Side-chain changes in a minibinder against an Aquirufa YkgJ family protein

The target is a YkgJ family cysteine cluster protein from Aquirufa, or possibly one domain of it.

Target sequence: MAKTKDPSFRKLIQRLVARKPKNLDQQFFQAHTEVFKKTDCLTCGNCCRTTSPMWNDTDIQRVSHLFKMKTSAFLDAYLVQDSDGDWVYPKAPCPFLDLEDNKCGIYDHRPKACREYPHTDRKNIMGILGLTSKNALICPAVTQILEKIEQIYP

Starting binder sequence: MSRLERERARVLREISRVARELREATEAGDEKEMARLKRELGALYREYVRLSRLLGDYKTPKPMFRTRKNYRKNDDDPSDQ

The predicted pose of the binder on its target:
């Protein structure tokens, strides 16, 4: 019998939804902290190459101002609204990614979604387990975090 | 590889070069160079998207970074208060 581990951790997610552990936020925060002490996202670049952050209004205004552009010109140059109405890049990879060294050209000004990715240290983690499952497919740090959580909640 | 595919690859390499130069200008605090590079980058990225549409290879990336679905709308920005 061969059992392929599910890279999206569906069974774990189902257990967490059913059990609703009261300490889940704390366990995720601890796992996140432990994994990110050892993780350098600048050496990976997977999310910058294959997906997009959502750009909120504050991100758009901050970066358009930094670029000395009118907001409408910035939106026209870099972003489109997707089917959910969120501002995202029209095509991967991220336009600000240096493909040779995986460094971001606007790192200190990057969107909030990039600064907070993968959101595994947030309060009310129960509300985003679906997103966390999807992020495990592209972010090795999320996989490692969920492996730690799986050991805690067998 | 088609001529359009090669042109798109060239534009993507230019985008990557400009992104690196933007990072360097930002680290140096050279605001004139930053402004020039940001305009060049926008033009290159628009060309990259245009070429992708001509090639039939235009797909908006799935937003695995999407935090909007993770937040209630009224709470998602001011977490540092």
């Amino acid at each position: 019998m061969a059992k392929t581990k599910d890279p999206s951790f569906r069974k774990l997610i189902q257990r967490l939804v059913a059990r609703k552990p009261k300490n889940l936020d704390q366990q995720f925060f601890q796992a996140h902290t432990e994994v990110f002490k050892k993780t350098d996202c600048l050496t990976c670049g997977n999310c910058c190459r294959t997906t997009s952050p959502m750009w909120n209004d504050t991100d758009i205004q901050r970066v358009s101002h930094l670029f000395k552009m009118k907001t409408s010109a910035f939106l026209d140059a870099y972003l489109v609204q997707d089917s959910d109405g969120d501002w995202v890049y029209p095509k991967a990879p991220c336009p600000f990614l240096d493909l040779e060294d995986n460094k971001c050209g606007i790192y200190d000004h990057r969107p909030k979604a990039c600064r907070e990715y993968p959101h595994t240290d947030r309060k009310n983690i129960m509300g985003i387990l679906g997103l966390t499952s999807k992020n495990a497919l592209i972010c090795p740090a999320v996989t490692q975090i969920l492996e730690k959580i799986e050991q805690i909640y067998p | 590889m088609s001529r359009l595919e090669r042109e798109r690859a060239r534009v993507l390499r230019e985008i990557s070069r400009v992104a690196r130069e933007l990072r360097e200008a930002t680290e140096a605090g050279d605001e004139k160079e930053m402004a020039r590079l940001k305009r060049e980058l926008g033009a290159l990225y628009r060309e990259y998207v245009r070429l992708s549409r001509l090639l039939g290879d235009y797909k908006t990336p799935k937003p695995m970074f999407r935090t909007r679905k993770n937040y209630r709308k009224n709470d998602d920005d001011p977490s540092d208060q």

Every structure and binding outcome described here is a computed prediction, and none has been measured.

Trial 1 makes the change Val49Ala in the binder's second helix, and it ranks worse than the starting design. Val49 rests against the target's Pro90, whereas the alanine variant cannot be placed on the target with confidence. Losing two methyl groups probably leaves the side chain too short to reach the proline ring. The starting design remains the reference, meaning the best design so far, on which each new trial is built.

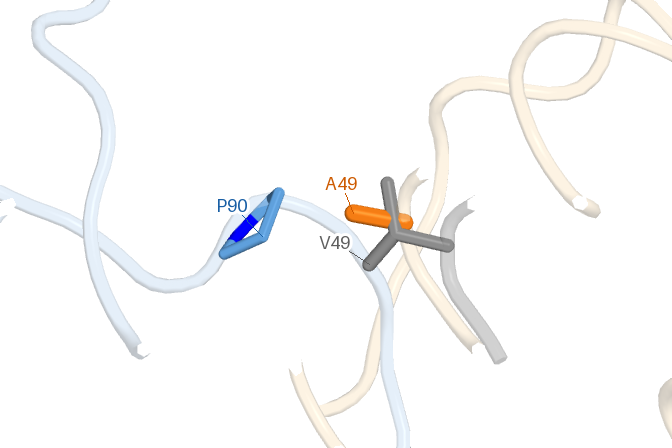
Val49Ala is overlaid on the earlier pose beside target Pro90, with the old side chain gray, the new one orange and the target blue. These views use one predicted model apiece and draw its polar contacts as dashes; the text goes by what most predictions agree on, which may be fewer bonds.

Trial 2 combines Met64Tyr, in the loop after the second helix, with Arg68His, in the third helix, and ranks about level with the reference. Tyr64 keeps methionine's contact with target Thr51 and also reaches target Tyr117 and Ile138. His68 gives up arginine's contact with target Met54 and only grazes target Asp84, which loses its salt bridge to binder Lys69. Gains and losses may cancel, and neither change is kept.

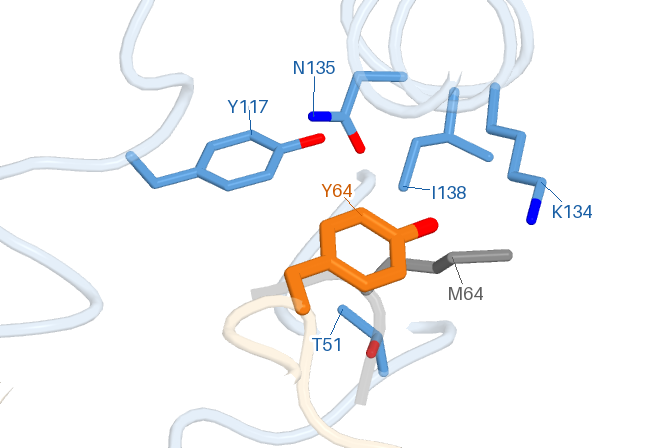
Met64Tyr is shown with target Thr51, Tyr117, Lys134, Asn135 and Ile138.

In trial 3, Pro78Glu in the binder's tail is expected neither to help nor to hurt. The proline only brushes target Lys112, and the glutamate finds no lasting partner. An opposite charge in the neighborhood does not guarantee a salt bridge. Pro78 stays.

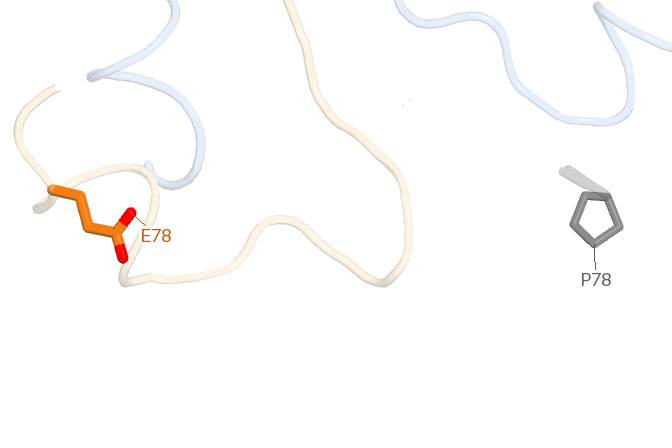
Pro78Glu is shown with the old binder overlaid on the new pose and no target residue close enough to draw.

Trial 4 pairs Ile15Met in the first helix with Arg66Met in the loop, and the variant outperforms the reference in silico. Position 15 lies against target Pro95 with either side chain. Arg66 forms salt bridges with target Asp82 and Asp86, while Met66 instead settles among target His119, Arg122, Ile128 and Leu131, with a hydrogen bond from its backbone to His119. Binder Leu41 also gains contact with target Tyr78 and Pro95, and the backbone of binder Met64 bonds to target Asn135.

Covering a partly hydrophobic patch may be worth more than salt bridges that compete with water, although the trial cannot assign the gain to either change alone. Both are carried forward in the new reference.

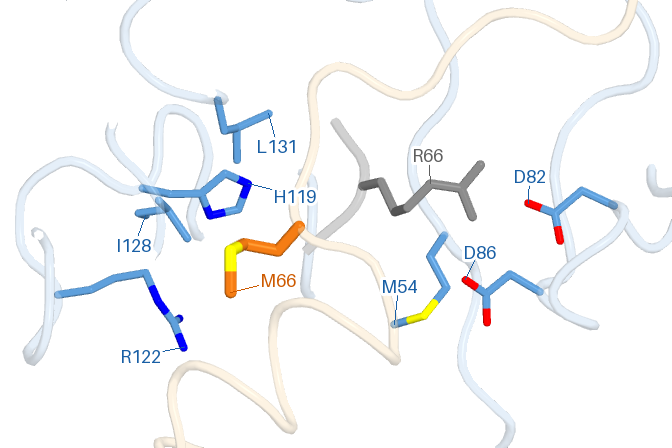
Arg66Met is shown among target Asp82, Asp86, His119, Arg122, Ile128 and Leu131.

Trial 5 introduces Arg20Asn in the first helix and Phe65Tyr in the loop, and it ranks far worse. In the reference, Arg20 pairs with target Asp98 and Glu100, and Phe65 is surrounded by target Cys47, Thr51, Ser52, Pro53, Ala113, Cys114 and Tyr117. The variant has no reliable bound arrangement to inspect. A short, neutral asparagine cannot replace the salt bridges, and a tyrosine hydroxyl may be hard to fit into such an enclosed site. Either could be responsible, and both are dropped.

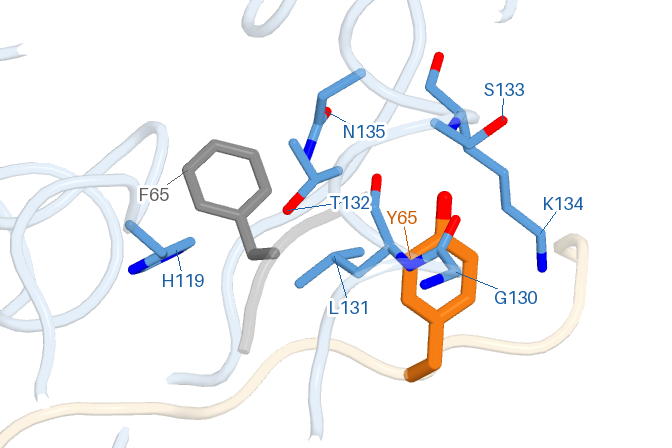
Phe65Tyr is overlaid on the earlier pose, with target His119, Leu131, Lys134 and Asn135 among the residues drawn.

With Leu12Phe in the first helix and Asn74Gln in the third, trial 6 underperforms in silico. The direct contacts do not explain this. Position 12 still touches target Pro93 and Leu99, and position 74 still hydrogen bonds to target Arg122 and the backbone of target Lys123 and Asn124. Elsewhere, the backbone of binder Asp57 gains a bond to target Lys91, but binder Ser16 and Tyr48 lose hydrogen bonds to target Asp98 and Ala92, respectively, and binder Leu41 leaves target Pro95. The bulkier phenylalanine might shift the helices, though its effect is not isolated. The reference stands.

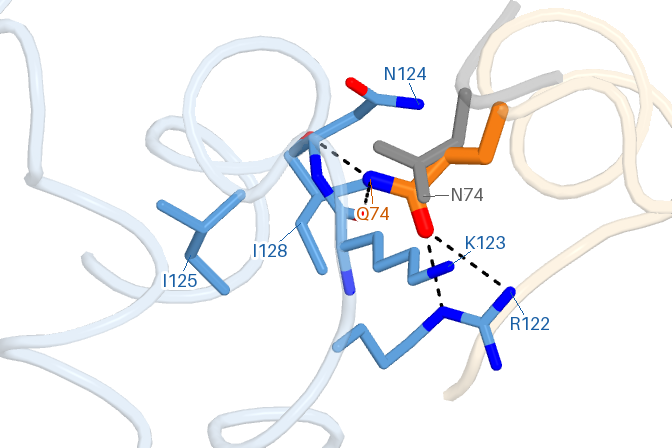
Asn74Gln is shown with target Arg122, Lys123, Asn124, Ile125 and Ile128.

Trial 7, Asp77Asn in the tail, leaves the ranking about where it was. Asp77 sits near another negative charge, target Glu116, and the neutral asparagine removes that pairing without forming a stable contact. The repulsion is presumably weak, perhaps because water screens it. The change is not kept.

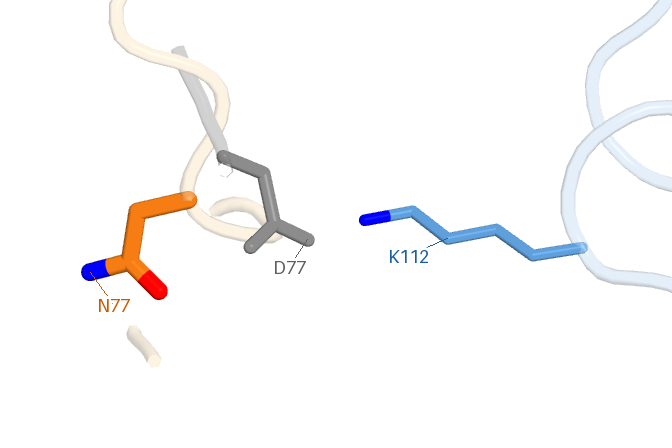
Asp77Asn is shown near target Lys112.

Trial 8 places Leu22Lys in the first helix, a change expected to hurt greatly. Leu22 leans on the ring of target Phe67, and with lysine the prediction no longer settles on a trustworthy complex. The likely cause is the cost of pulling a charged group out of water and onto a hydrophobic surface. Leu22 stays.

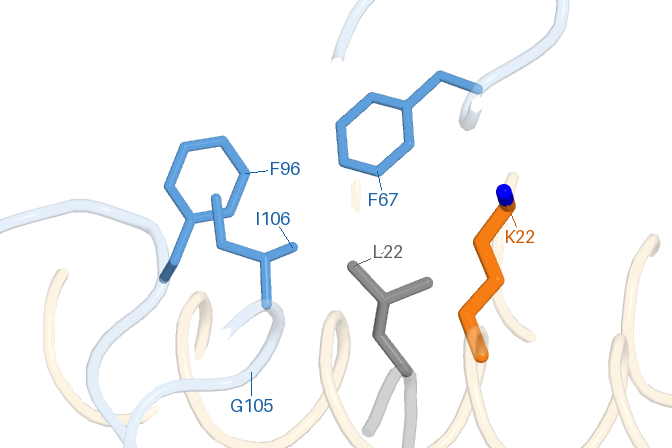
Leu22Lys is overlaid on the earlier pose with target Phe67, Phe96, Gly105 and Ile106.

Trial 9 joins Leu41Glu in the second helix to Met66His in the loop, and it underperforms in silico by a wide margin. Leu41 ordinarily lies against target Tyr78, Pro95 and Phe96, and Met66 covers the patch around target Ile128 and Leu131. The variant's position on the target is uncertain. Both changes put polar groups where nonpolar side chains were packed, and burying glutamate seems especially costly, but their shares cannot be separated. Neither is retained.

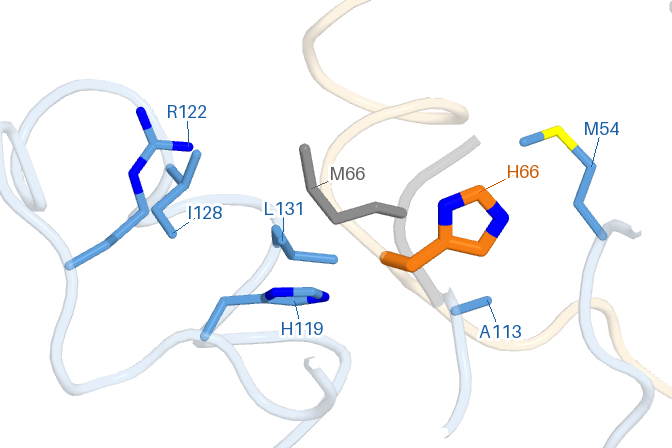
Met66His is shown with target Met54, Ala113, His119, Arg122, Ile128 and Leu131.

In trial 10, Tyr45Met in the second helix and Asp77Gln in the tail together rank worse. Met45 preserves tyrosine's packing against target Tyr78, Pro90 and Pro95, but loses the hydrogen bond to the backbone of target Lys91. Gln77 has no consistent partner. Other contacts shift in both directions: binder Tyr58 gains a bond to the backbone of target Pro90, for example, while binder Gly42 loses its bond to target Tyr78. Since a similar amide at position 77 was neutral in trial 7, the loss of tyrosine's ring and hydroxyl is the likelier cause, though unproven. Both changes are set aside.

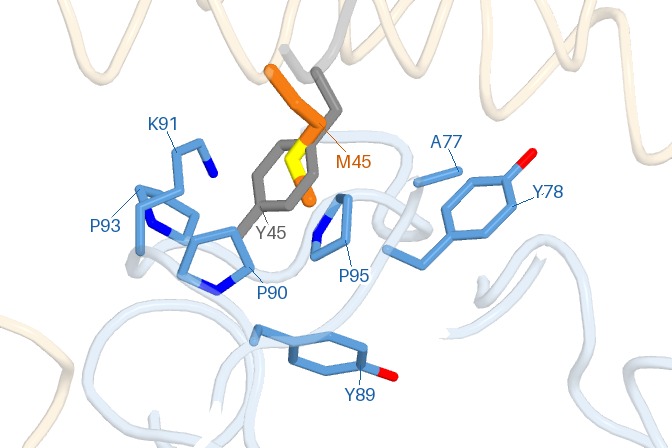
Tyr45Met is shown with target Tyr78, Pro90, Lys91 and Pro95 and their neighbors.

Trial 11 makes Lys38Met in the second helix, and it ranks far better than the reference. Lys38 touches target Phe67 and Met69 and hydrogen bonds to the backbone of target Phe67 and Lys68. Met38 gives up those bonds and nestles among the rings of target Phe67, Tyr78 and Phe96, keeping its own backbone bond to Tyr78. An uncharged, flexible side chain appears to suit this aromatic cluster much better than lysine does.

The effects extend to the first helix, where binder Leu22 now reaches target Phe96 and Ile106, and binder Arg23 forms a backbone-to-backbone hydrogen bond with target Gly105. Some contacts disappear, including the salt bridge from binder Arg20 to target Glu100. This variant becomes the reference.

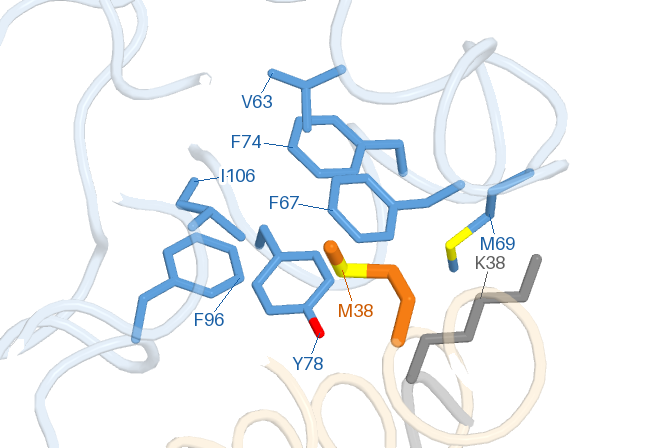
Lys38Met is shown among target Val63, Phe67, Met69, Phe74, Tyr78, Phe96 and Ile106.

Trial 12 tests Lys62Gly in the loop, with no appreciable change in rank. Position 62 hydrogen bonds to target Thr51 through its backbone, which glycine does too. The lysine side chain therefore seems to add little at the interface, though it remains in the reference.

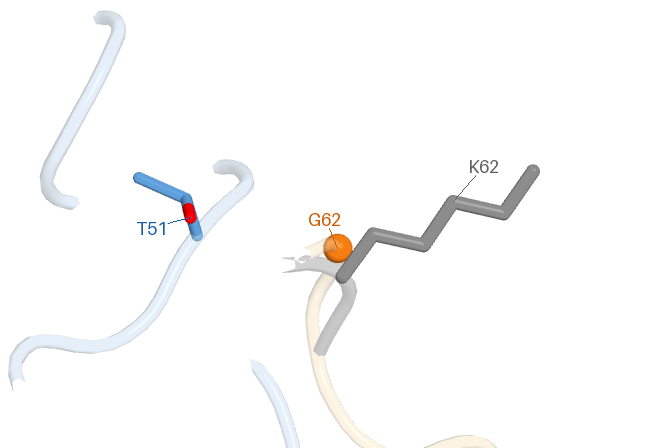
Lys62Gly is shown beside target Thr51.

Arg39Leu, in the second helix, performs about like the reference in trial 13. Arginine's hydrogen bond to the backbone of target Lys68 gives way to leucine's nonpolar contact with target Met69. The exchange looks roughly even and is not adopted.

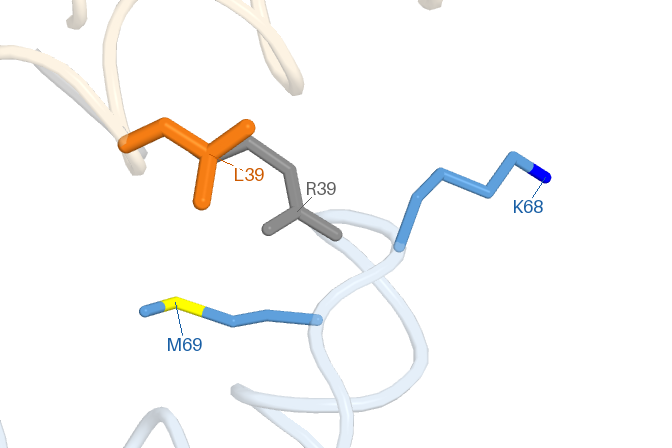
Arg39Leu is shown with target Lys68 and Met69.

Trial 14 tries Arg39His at the same position and also ranks about the same. Histidine likewise trades the bond to target Lys68 for contact with target Met69. Three quite different side chains fare alike here, suggesting that position 39 is much less selective than its neighbor at 38. Arg39 stays.

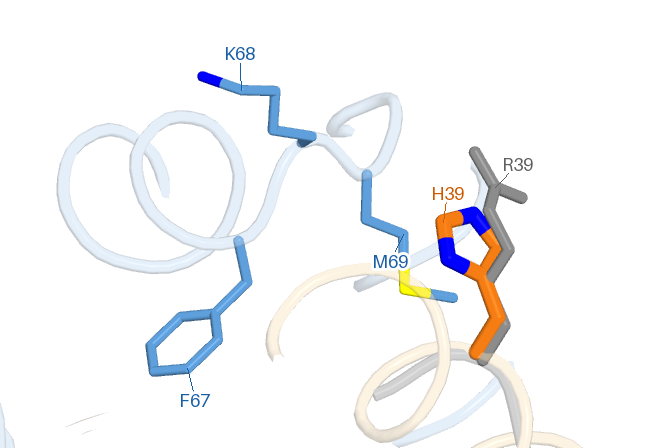
Arg39His is shown with target Phe67, Lys68 and Met69.

In trial 15, Ala35Glu in the second helix is expected to make little difference. Both side chains touch target Lys68, but the glutamate forms no salt bridge with it, which may be why the added charge brings nothing. The reference keeps alanine.

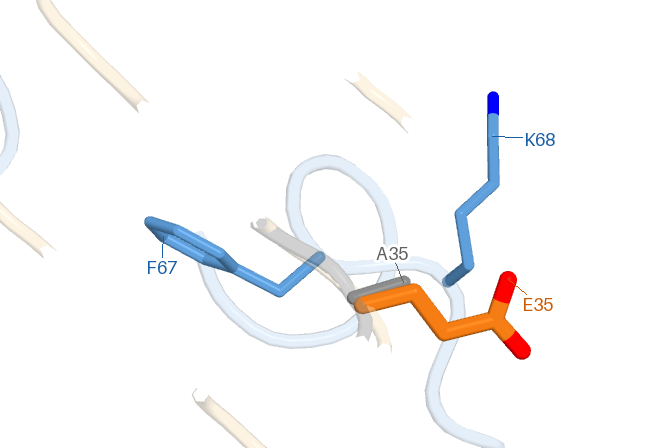
Ala35Glu is shown with target Phe67 and Lys68.

Trial 16 alters the binder's C-terminal residue with Gln81Glu and ranks on a par with the reference. Neither residue holds a persistent contact with the target, so the charge probably has little to act on. The change is left out.

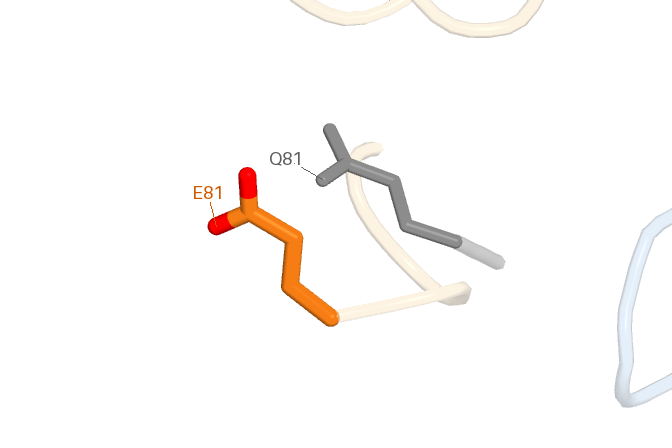
Gln81Glu is shown with the old binder overlaid on the new pose and no target residue within drawing range.

Trial 17 combines Met38Phe in the second helix with Lys62Gly in the loop, and it roughly ties the reference in silico. Phe38 retains methionine's aromatic partners and adds target Val63, Met69 and Phe74, while Gly62 keeps the backbone bond to target Thr51. However, binder Arg23 loses its bond to target Gly105, and binder Pro61 loses contact with target Ser52 and Lys91. Because Lys62Gly alone was neutral, the site seems to accept the larger ring without rewarding it. Neither change is carried forward.

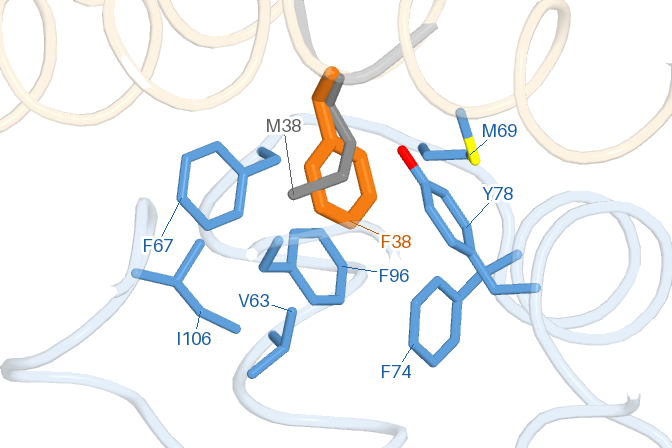
Met38Phe is shown among target Val63, Phe67, Met69, Phe74, Tyr78, Phe96 and Ile106.

The best design overall is the one from trial 11, carrying Ile15Met, Lys38Met and Arg66Met. It ranks far better than the start, and its interface is predicted with confidence.

Final binder sequence: MSRLERERARVLREMSRVARELREATEAGDEKEMARLMRELGALYREYVRLSRLLGDYKTPKPMFMTRKNYRKNDDDPSDQ

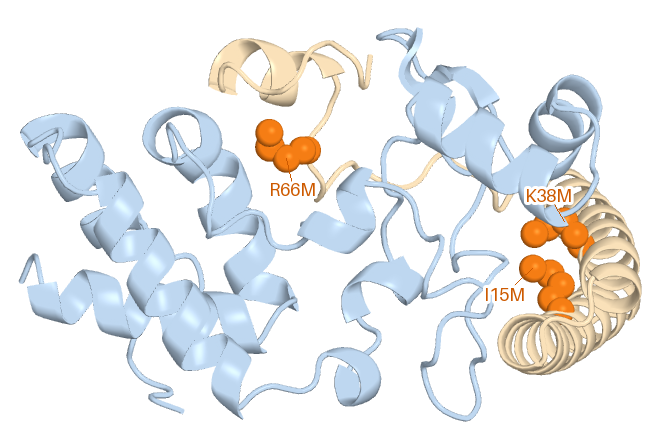
The whole final complex shows the target in pale blue and the binder in pale orange, with side chains that differ from the start as orange spheres.

The predictions favor a binder that covers the target's Phe67, Tyr78 and Phe96 with nonpolar side chains: methionine or phenylalanine at binder position 38, and leucine at 22 and 41. Charge is best avoided here, as the single changes at 22 and 38 indicate and the paired change at 41 suggests. Against target Pro90, binder position 49 prefers valine to alanine, and tyrosine is the safer choice at 45, where it both packs and hydrogen bonds.

In the binder's loop, the favored designs have Phe65 enclosed near target Pro53 and Tyr117, and Met66 against target Ile128 and Leu131. They also keep binder Arg20 paired with target Asp98, although the evidence for all three comes from combined changes. Binder positions 35, 39 and 62, and tail positions 77, 78 and 81, tolerate the replacements tried without benefiting. Predicted binding depends most clearly on hydrophobic fit, so avoid making the packed side chains smaller or more polar, and do not count on extra bulk or a nearby opposite charge to improve it.